# Editing a minibinder against a Streptomyces MarR regulator

The target is a DNA-binding MarR family transcriptional regulator from Streptomyces.

Target sequence: MATHTAQNTRYEELARQLTGIGAVKRDLARILPPHCPPGAAAVLTVLDRHGEMRLSRLTEYMAVDISVSSRHVAHVAQRGWIDRETDPGDGRCRILRLTDEGRAVLTELGARYTDALEKALADWSAEDIDALNTLLARLRSSF

Starting binder: RRRRKRRNREFLERVFEEEQEWGKKNGDPKRAAFAFLHNWLAVDVDPDDDVIALLKFLELLKQ

Folding the sequences together gives this model.
Amino acid sequence: MATHTAQNTRYEELARQLTGIGAVKRDLARILPPHCPPGAAAVLTVLDRHGEMRLSRLTEYMAVDISVSSRHVAHVAQRGWIDRETDPGDGRCRILRLTDEGRAVLTELGARYTDALEKALADWSAEDIDALNTLLARLRSSF
Amino acid sequence: RRRRKRRNREFLERVFEEEQEWGKKNGDPKRAAFAFLHNWLAVDVDPDDDVIALLKFLELLKQ
């Protein structure tokens, strides 16, 4: 039955496409330079948006365990992208602040994304994105 | 039940709303999209939530 076979092929292709989204996420992560993995970039981004803060506050923004945020903070501090100052009012607390070098990293990341994504998405329109959102929302509501 | 992945989904929803507002206010949808992307790449969510995150990133990028 040609109609049954064609329908089965479409469902198989859809399943492959949905499974392949993980590959897209990995491709986007590869745009980042090796010395600035996603967790490091996230720390710099939070400090850029919200200003200097304590590690506990940063951990809340990032929605990760403090051990995870602490590792990312150590990485970016080692690179000179943030400063870690002891809070004068509490010697156990550290204030995290983005440096000029850290701001320069965020600018570099923006240039990398712009270069890579302009080519990949050059023929995508807002209407294409809206159509995809509509169809995926419809798919999600069907289950 | 994956509690951490549910928290990460809720986290990305908050980040999307914040960056959408920030991008509009500052007239800079690309920087808003890249800030969202950094947070998305840093966390783990279920595969269907990765699909939603990709769409939200594209929405920010192309607004």

All structures and binding effects here are computed, and would need experiments to confirm them.

## W22Y and L54P

What happens with tyrosine in binder helix 1 and proline in helix 3?

Result: Predicted affinity falls sharply. In the starting design, Trp22 rests against target Arg49, and Leu54 against target Ile21 and Val24. The variant cannot be placed reliably, plausibly because proline disrupts helix 3.

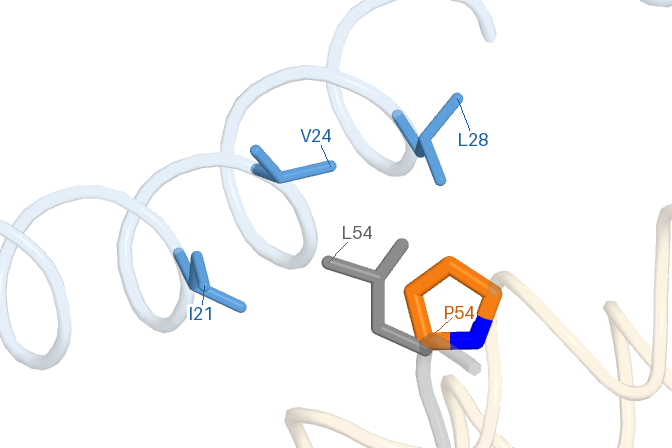
L54P near target Ile21, Val24 and Leu28, with the old side chain gray, the new orange and target residues blue. Throughout, dashed lines are the polar contacts of just the one model drawn; the description keeps to bonds found in a majority of the models.

## W22Q and R31L

How do glutamine in helix 1 and leucine in helix 2 fare?

Result: Predicted binding is reduced. Both positions still touch target Arg49, but Leu31 lacks arginine's backbone hydrogen bond with it and the salt bridge to target Asp48. Losing the tryptophan ring may also matter.

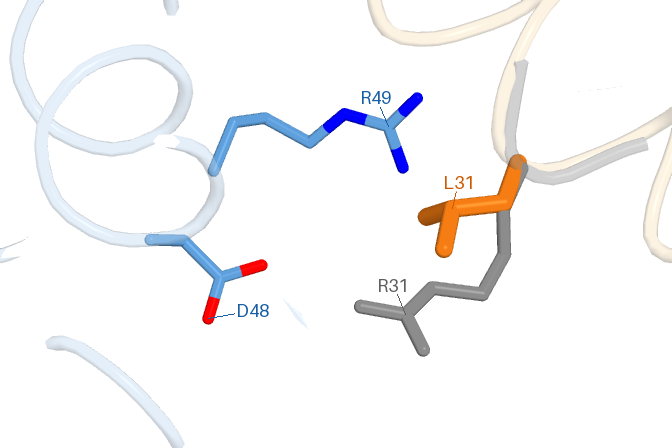
R31L beside target Asp48 and Arg49.

## F11D and D48R

What about adding a charge in helix 1 and reversing one in helix 3?

Result: The pair is computed to be unfavorable. Phe11 covers target Tyr61, Met62 and Ala63, whereas Asp11 reaches only Ala63. Binder Arg48 may be repelled by nearby target Arg140, and Lys30 loses its salt bridge to target Glu118.

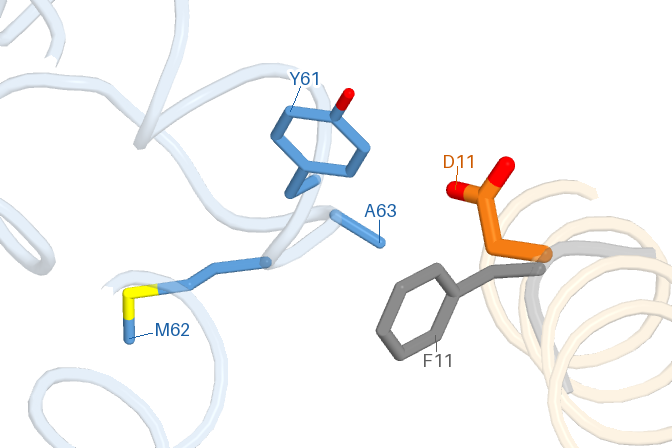
F11D beside target Tyr61, Met62 and Ala63.

## F11L and V51A

What do smaller nonpolar side chains do in helices 1 and 3?

Result: Predicted affinity rises, and this variant becomes the incumbent, the design carried forward. Leu11 keeps only target Ala63, which binder Arg7 now also reaches, perhaps because leucine leaves room. Ala51 merely grazes valine's partners, target Ile21 and Leu136. Neither edit can be credited alone.

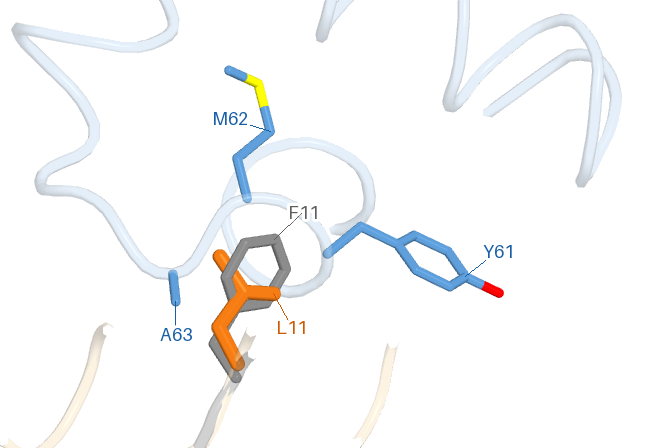
F11L beside target Tyr61, Met62 and Ala63.

## R31Y and A32I

How does helix 2 take adjacent tyrosine and isoleucine?

Result: Predicted binding is greatly reduced. Both residues only brush target Arg49, as Ala32 does. Little replaces Arg31's backbone hydrogen bond or its salt bridge to target Asp48, a likely cost.

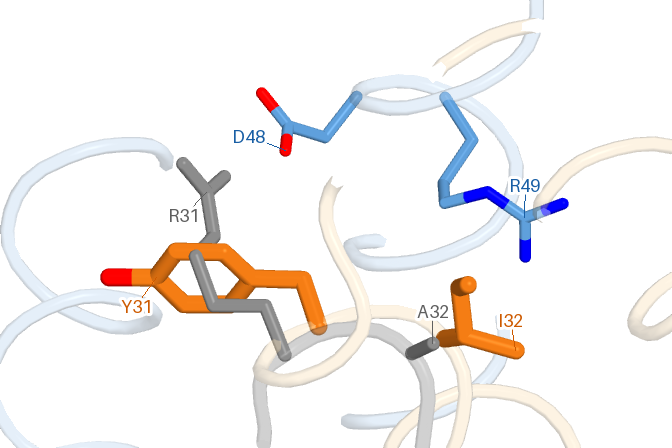
R31Y and A32I beside target Asp48 and Arg49.

## L11F and K62R

What if phenylalanine returns and arginine enters near the C-terminus?

Result: This is expected to reduce affinity. Phe11 regains target Tyr61 and Met62, but Arg7 leaves target Ala63. Arg62 still touches target Ile129, yet lacks lysine's hydrogen bonds to the target backbone at Leu121 and Trp124.

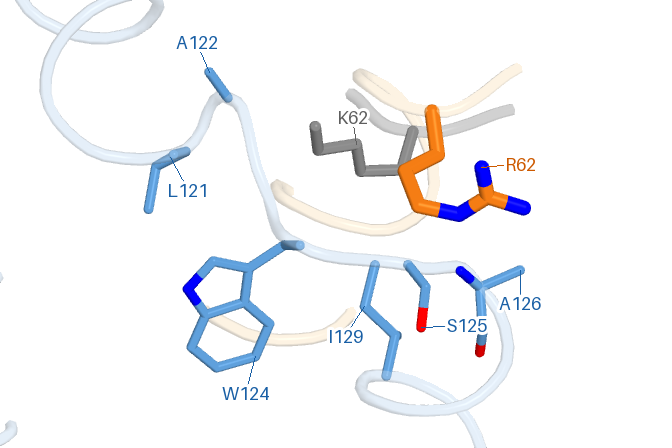
K62R near target Leu121, Trp124 and Ile129.

## L11F and K62S

And if serine accompanies that phenylalanine instead?

Result: Predicted affinity falls. Binder Arg7 again leaves target Ala63, and the short Ser62 holds none of lysine's contacts.

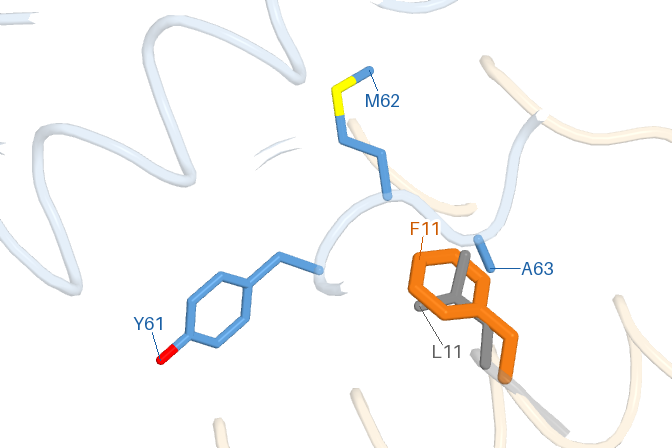
L11F beside target Tyr61, Met62 and Ala63.

## A42L and D44E

What comes of longer side chains in helix 2 and the following loop?

Result: The edits are computed to be unfavorable. Binder position 42 trades target Pro38 for Met62, while Glu44, like aspartate, only skims target Lys25. The incumbent's salt bridge from binder Asp48 to target Arg140 also disappears, which may contribute.

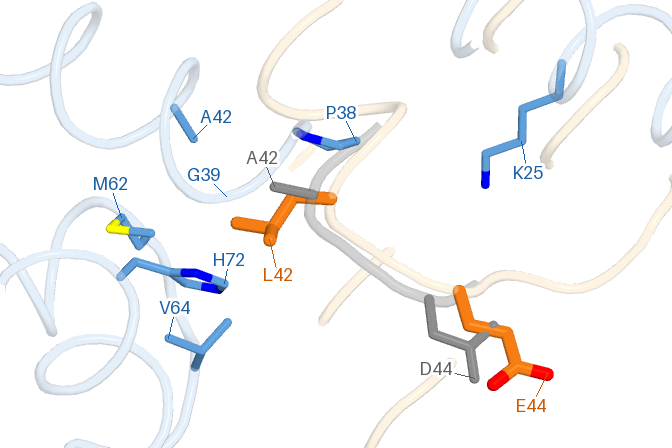
A42L and D44E near target Lys25, Pro38 and Met62.

## F34I and W40Y

How does helix 2 respond when two aromatic residues shrink?

Result: Predicted binding is reduced. Ile34 retains phenylalanine's partners, target Gly110 and Tyr113. Tyr40 keeps target Lys25 but loses Leu28, suggesting that the larger tryptophan ring spans this surface better.

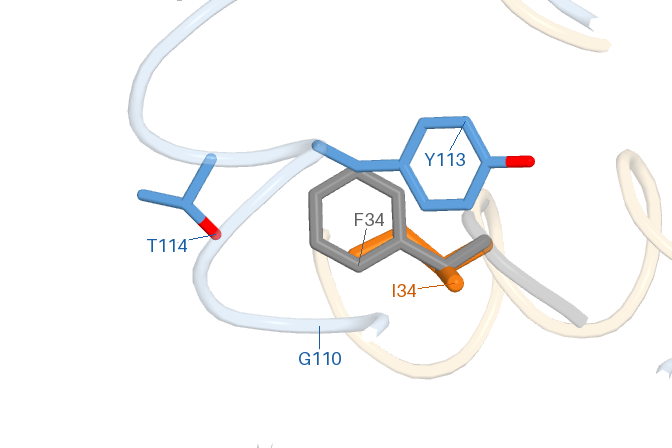
F34I beside target Gly110, Tyr113 and Thr114.

## L11F and A53P

What follows when phenylalanine at 11 is paired with proline in helix 3?

Result: Predicted affinity falls steeply. Position 53 has no lasting target contact either way, so proline may act by distorting the helix. Despite Phe11's wider reach, Arg7 loses target Ala63, and Leu41 loses target Leu28.

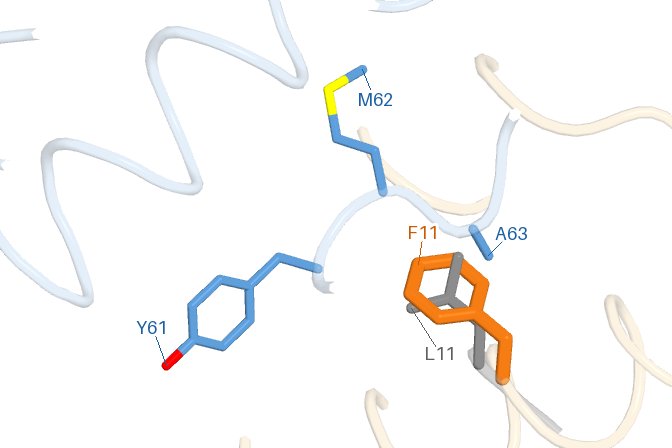
L11F near target Tyr61, Met62 and Ala63.

## L11P and D48T

How do proline in helix 1 and threonine in helix 3 compare with the incumbent?

Result: They are computed to be strongly unfavorable. Pro11 still meets target Ala63 but may bend helix 1, where Arg7 loses its hold. Thr48 touches target Arg140 without the charge needed for aspartate's salt bridge.

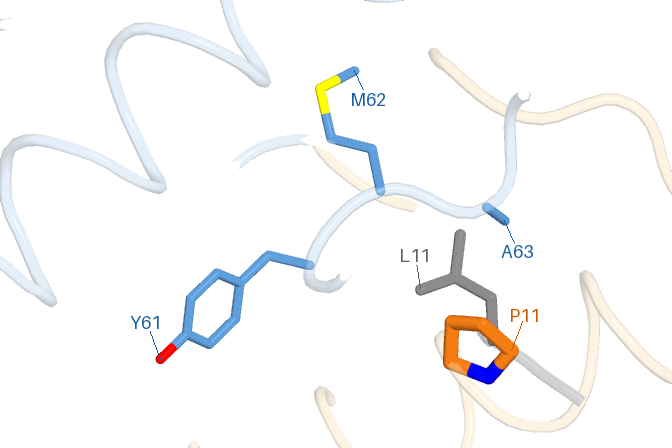
L11P beside target Tyr61, Met62 and Ala63.

## L55Q and K62S

What do two neutral polar residues do in helix 3?

Result: Predicted binding is essentially unchanged, and the incumbent stays. Gln55 keeps target Leu136 but exchanges Leu132 and Asn133 for Ala137, while Ser62 gives up lysine's hydrogen bonds. New contacts, Leu54 with target Ile21 and Leu61 with target Leu117, may compensate.

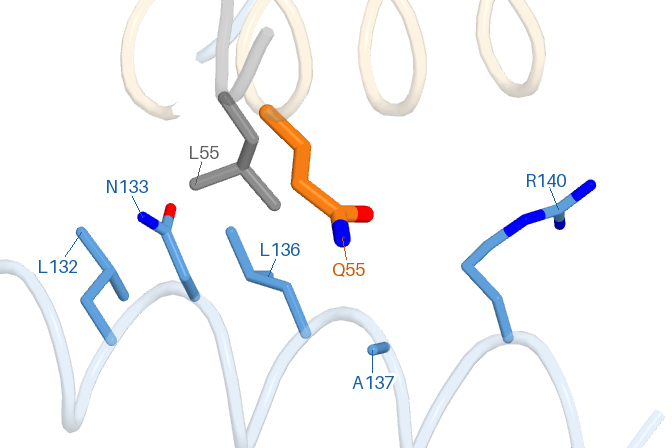
L55Q near target Leu132, Asn133, Leu136 and Ala137.

## H38L and A42I

What if helix 2 becomes more hydrophobic?

Result: This is expected to reduce affinity greatly. His38 nestles against target Ala41, Leu109 and Tyr113 and hydrogen-bonds to Thr45 and Tyr113; Leu38 keeps only Ala41. Binder Ile42 retains target Pro38 and adds target Ala42, apparently too little to offset the losses.

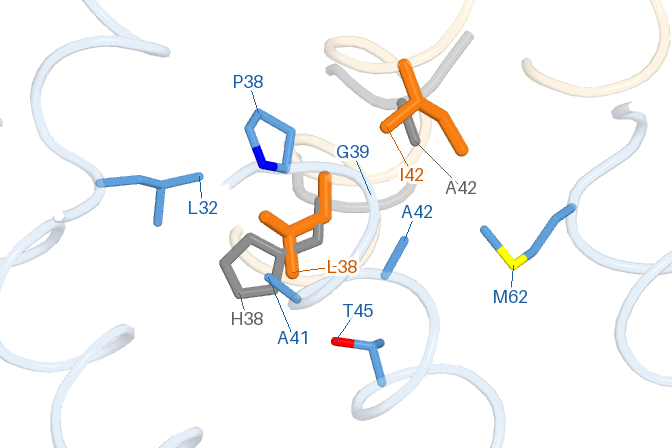
H38L and A42I near target Pro38, Ala41, Ala42 and Thr45.

## F34I and L37M

How do isoleucine and methionine fare a turn apart in helix 2?

Result: Predicted affinity falls. Position 34 still meets target Gly110 and Tyr113, and position 37 target Leu28 and Tyr113. However, binder His38 loses its hydrogen bond to that tyrosine, hinting that neighboring shapes help align it.

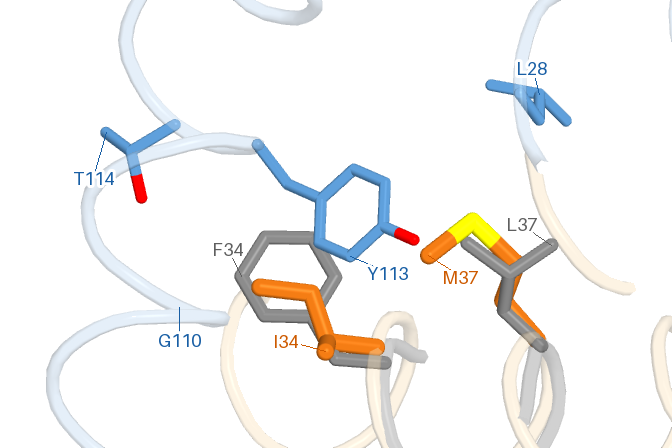
F34I and L37M near target Leu28, Gly110 and Tyr113.

## F34A and D50P

What about alanine in helix 2 with proline in helix 3?

Result: Predicted binding is severely reduced, and no dependable complex emerges. The edits remove the ring lying against target Gly110 and Tyr113 and the charge paired with target Lys25. Either loss, or strain from proline, could be responsible.

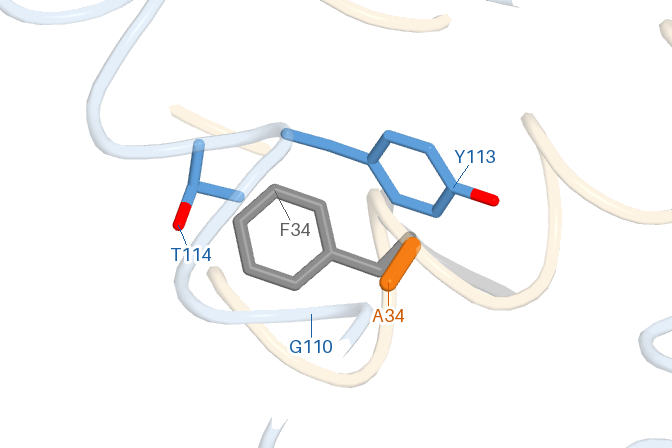
F34A beside target Gly110, Tyr113 and Thr114.

## A35S and L55K

What happens with a hydroxyl in helix 2 and a positive charge in helix 3?

Result: The combination is computed to be highly unfavorable. Ser35 hydrogen-bonds to target Arg49, which alanine hardly reaches, but binder Arg31 loses its backbone bond there. Lys55 leaves target Leu132 and Asn133 just as Gln55 does, so its charge or the serine may explain the difference.

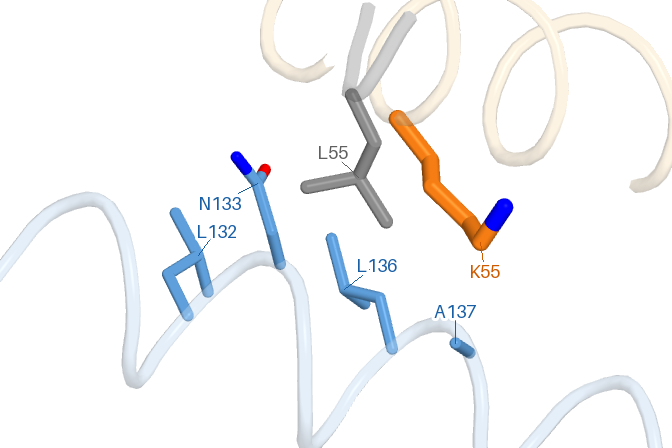
L55K near target Leu132, Asn133, Leu136 and Ala137.

## L11F and L37F

What if phenylalanine replaces leucine in helices 1 and 2?

Result: Predicted affinity falls sharply. Phe37 keeps target Leu28 and Tyr113, but neighboring His38 loses target Leu109, possibly through crowding. With Phe11, binder Arg7 once more leaves target Ala63.

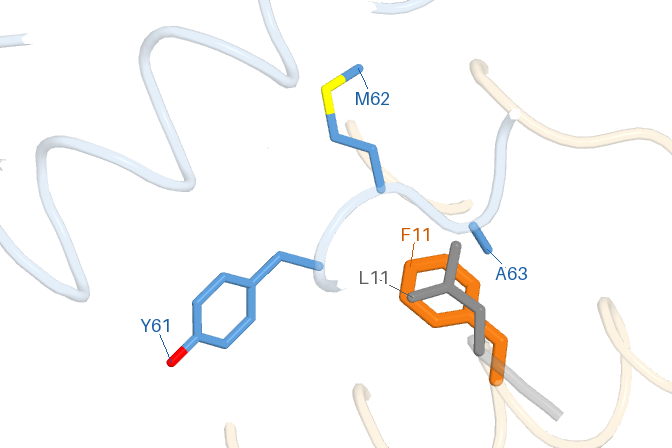
L11F alongside target Tyr61, Met62 and Ala63.

## R1S and N39M

How do serine at the N-terminus and methionine in helix 2 fare?

Result: Predicted binding is improved, making this the new incumbent. Asn39 only grazes target Thr45 and Val46, whereas Met39 settles against the target's nonpolar Ala42 and Val46. Position 1 has no stable target contact either way, so methionine is the likelier cause, though it is not tested alone.

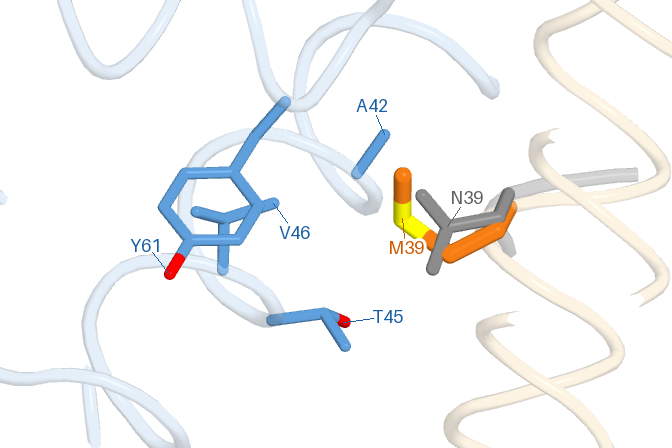
N39M near target Ala42, Thr45 and Val46.

## E19D and H38R

What comes of a shorter acid in helix 1 and arginine in helix 2?

Result: The pair is expected to reduce affinity substantially. Asp19 keeps the salt bridge to target Arg49 but not glutamate's close fit against it. Arg38 still hydrogen-bonds to target Thr45 yet loses Leu109 and Tyr113, again suggesting that histidine suits this pocket.

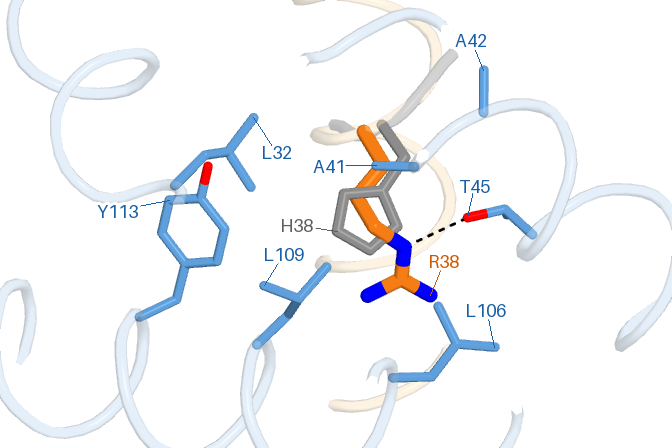
H38R near target Ala41, Thr45, Leu106, Leu109 and Tyr113.

## What does this target want from a binder?

The best design carries R1S, F11L, N39M and V51A, and its predicted binding is greatly improved over the start.

Final binder: SRRRKRRNRELLERVFEEEQEWGKKNGDPKRAAFAFLHMWLAVDVDPDDDAIALLKFLELLKQ

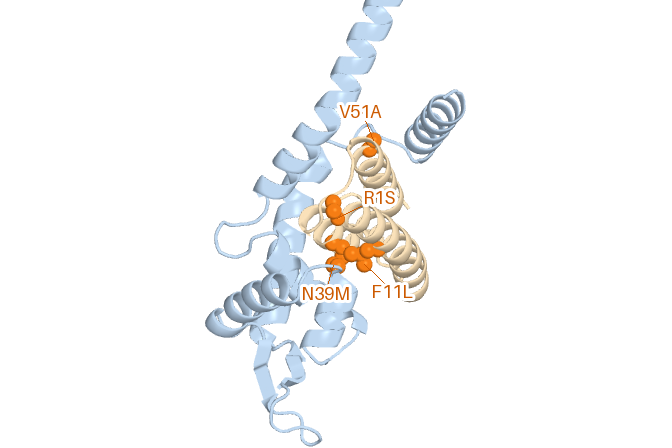
The final complex, with the target pale blue, the binder pale orange and side chains that differ from the start as orange spheres.

The predictions favor a largely hydrophobic helix 2 built around His38, whose compact polar ring bonds to target Thr45 and Tyr113. They favor aromatic Phe34 and Trp40, leucine at 37, small Ala42, and methionine at 39 to reach target Ala42 and Val46. Binder Leu41, never edited, extends this face.

Charge pairs surround it in the model: binder Glu19, Lys30, Arg31 and Asp50 meet target Arg49, Glu118, Asp48 and Lys25, respectively. Helix 1 does best with Leu11 and Trp22. Helix 3 offers nonpolar Ala51, Leu54, Phe57 and Leu58, while Leu55 and Lys62 tolerate joint replacement by glutamine and serine.

The predictions disfavor helical prolines, replacing Arg31, Phe34 or His38, and restoring Phe11, even though it touches more of the target. Because the edits come in pairs, each single-position preference remains an inference.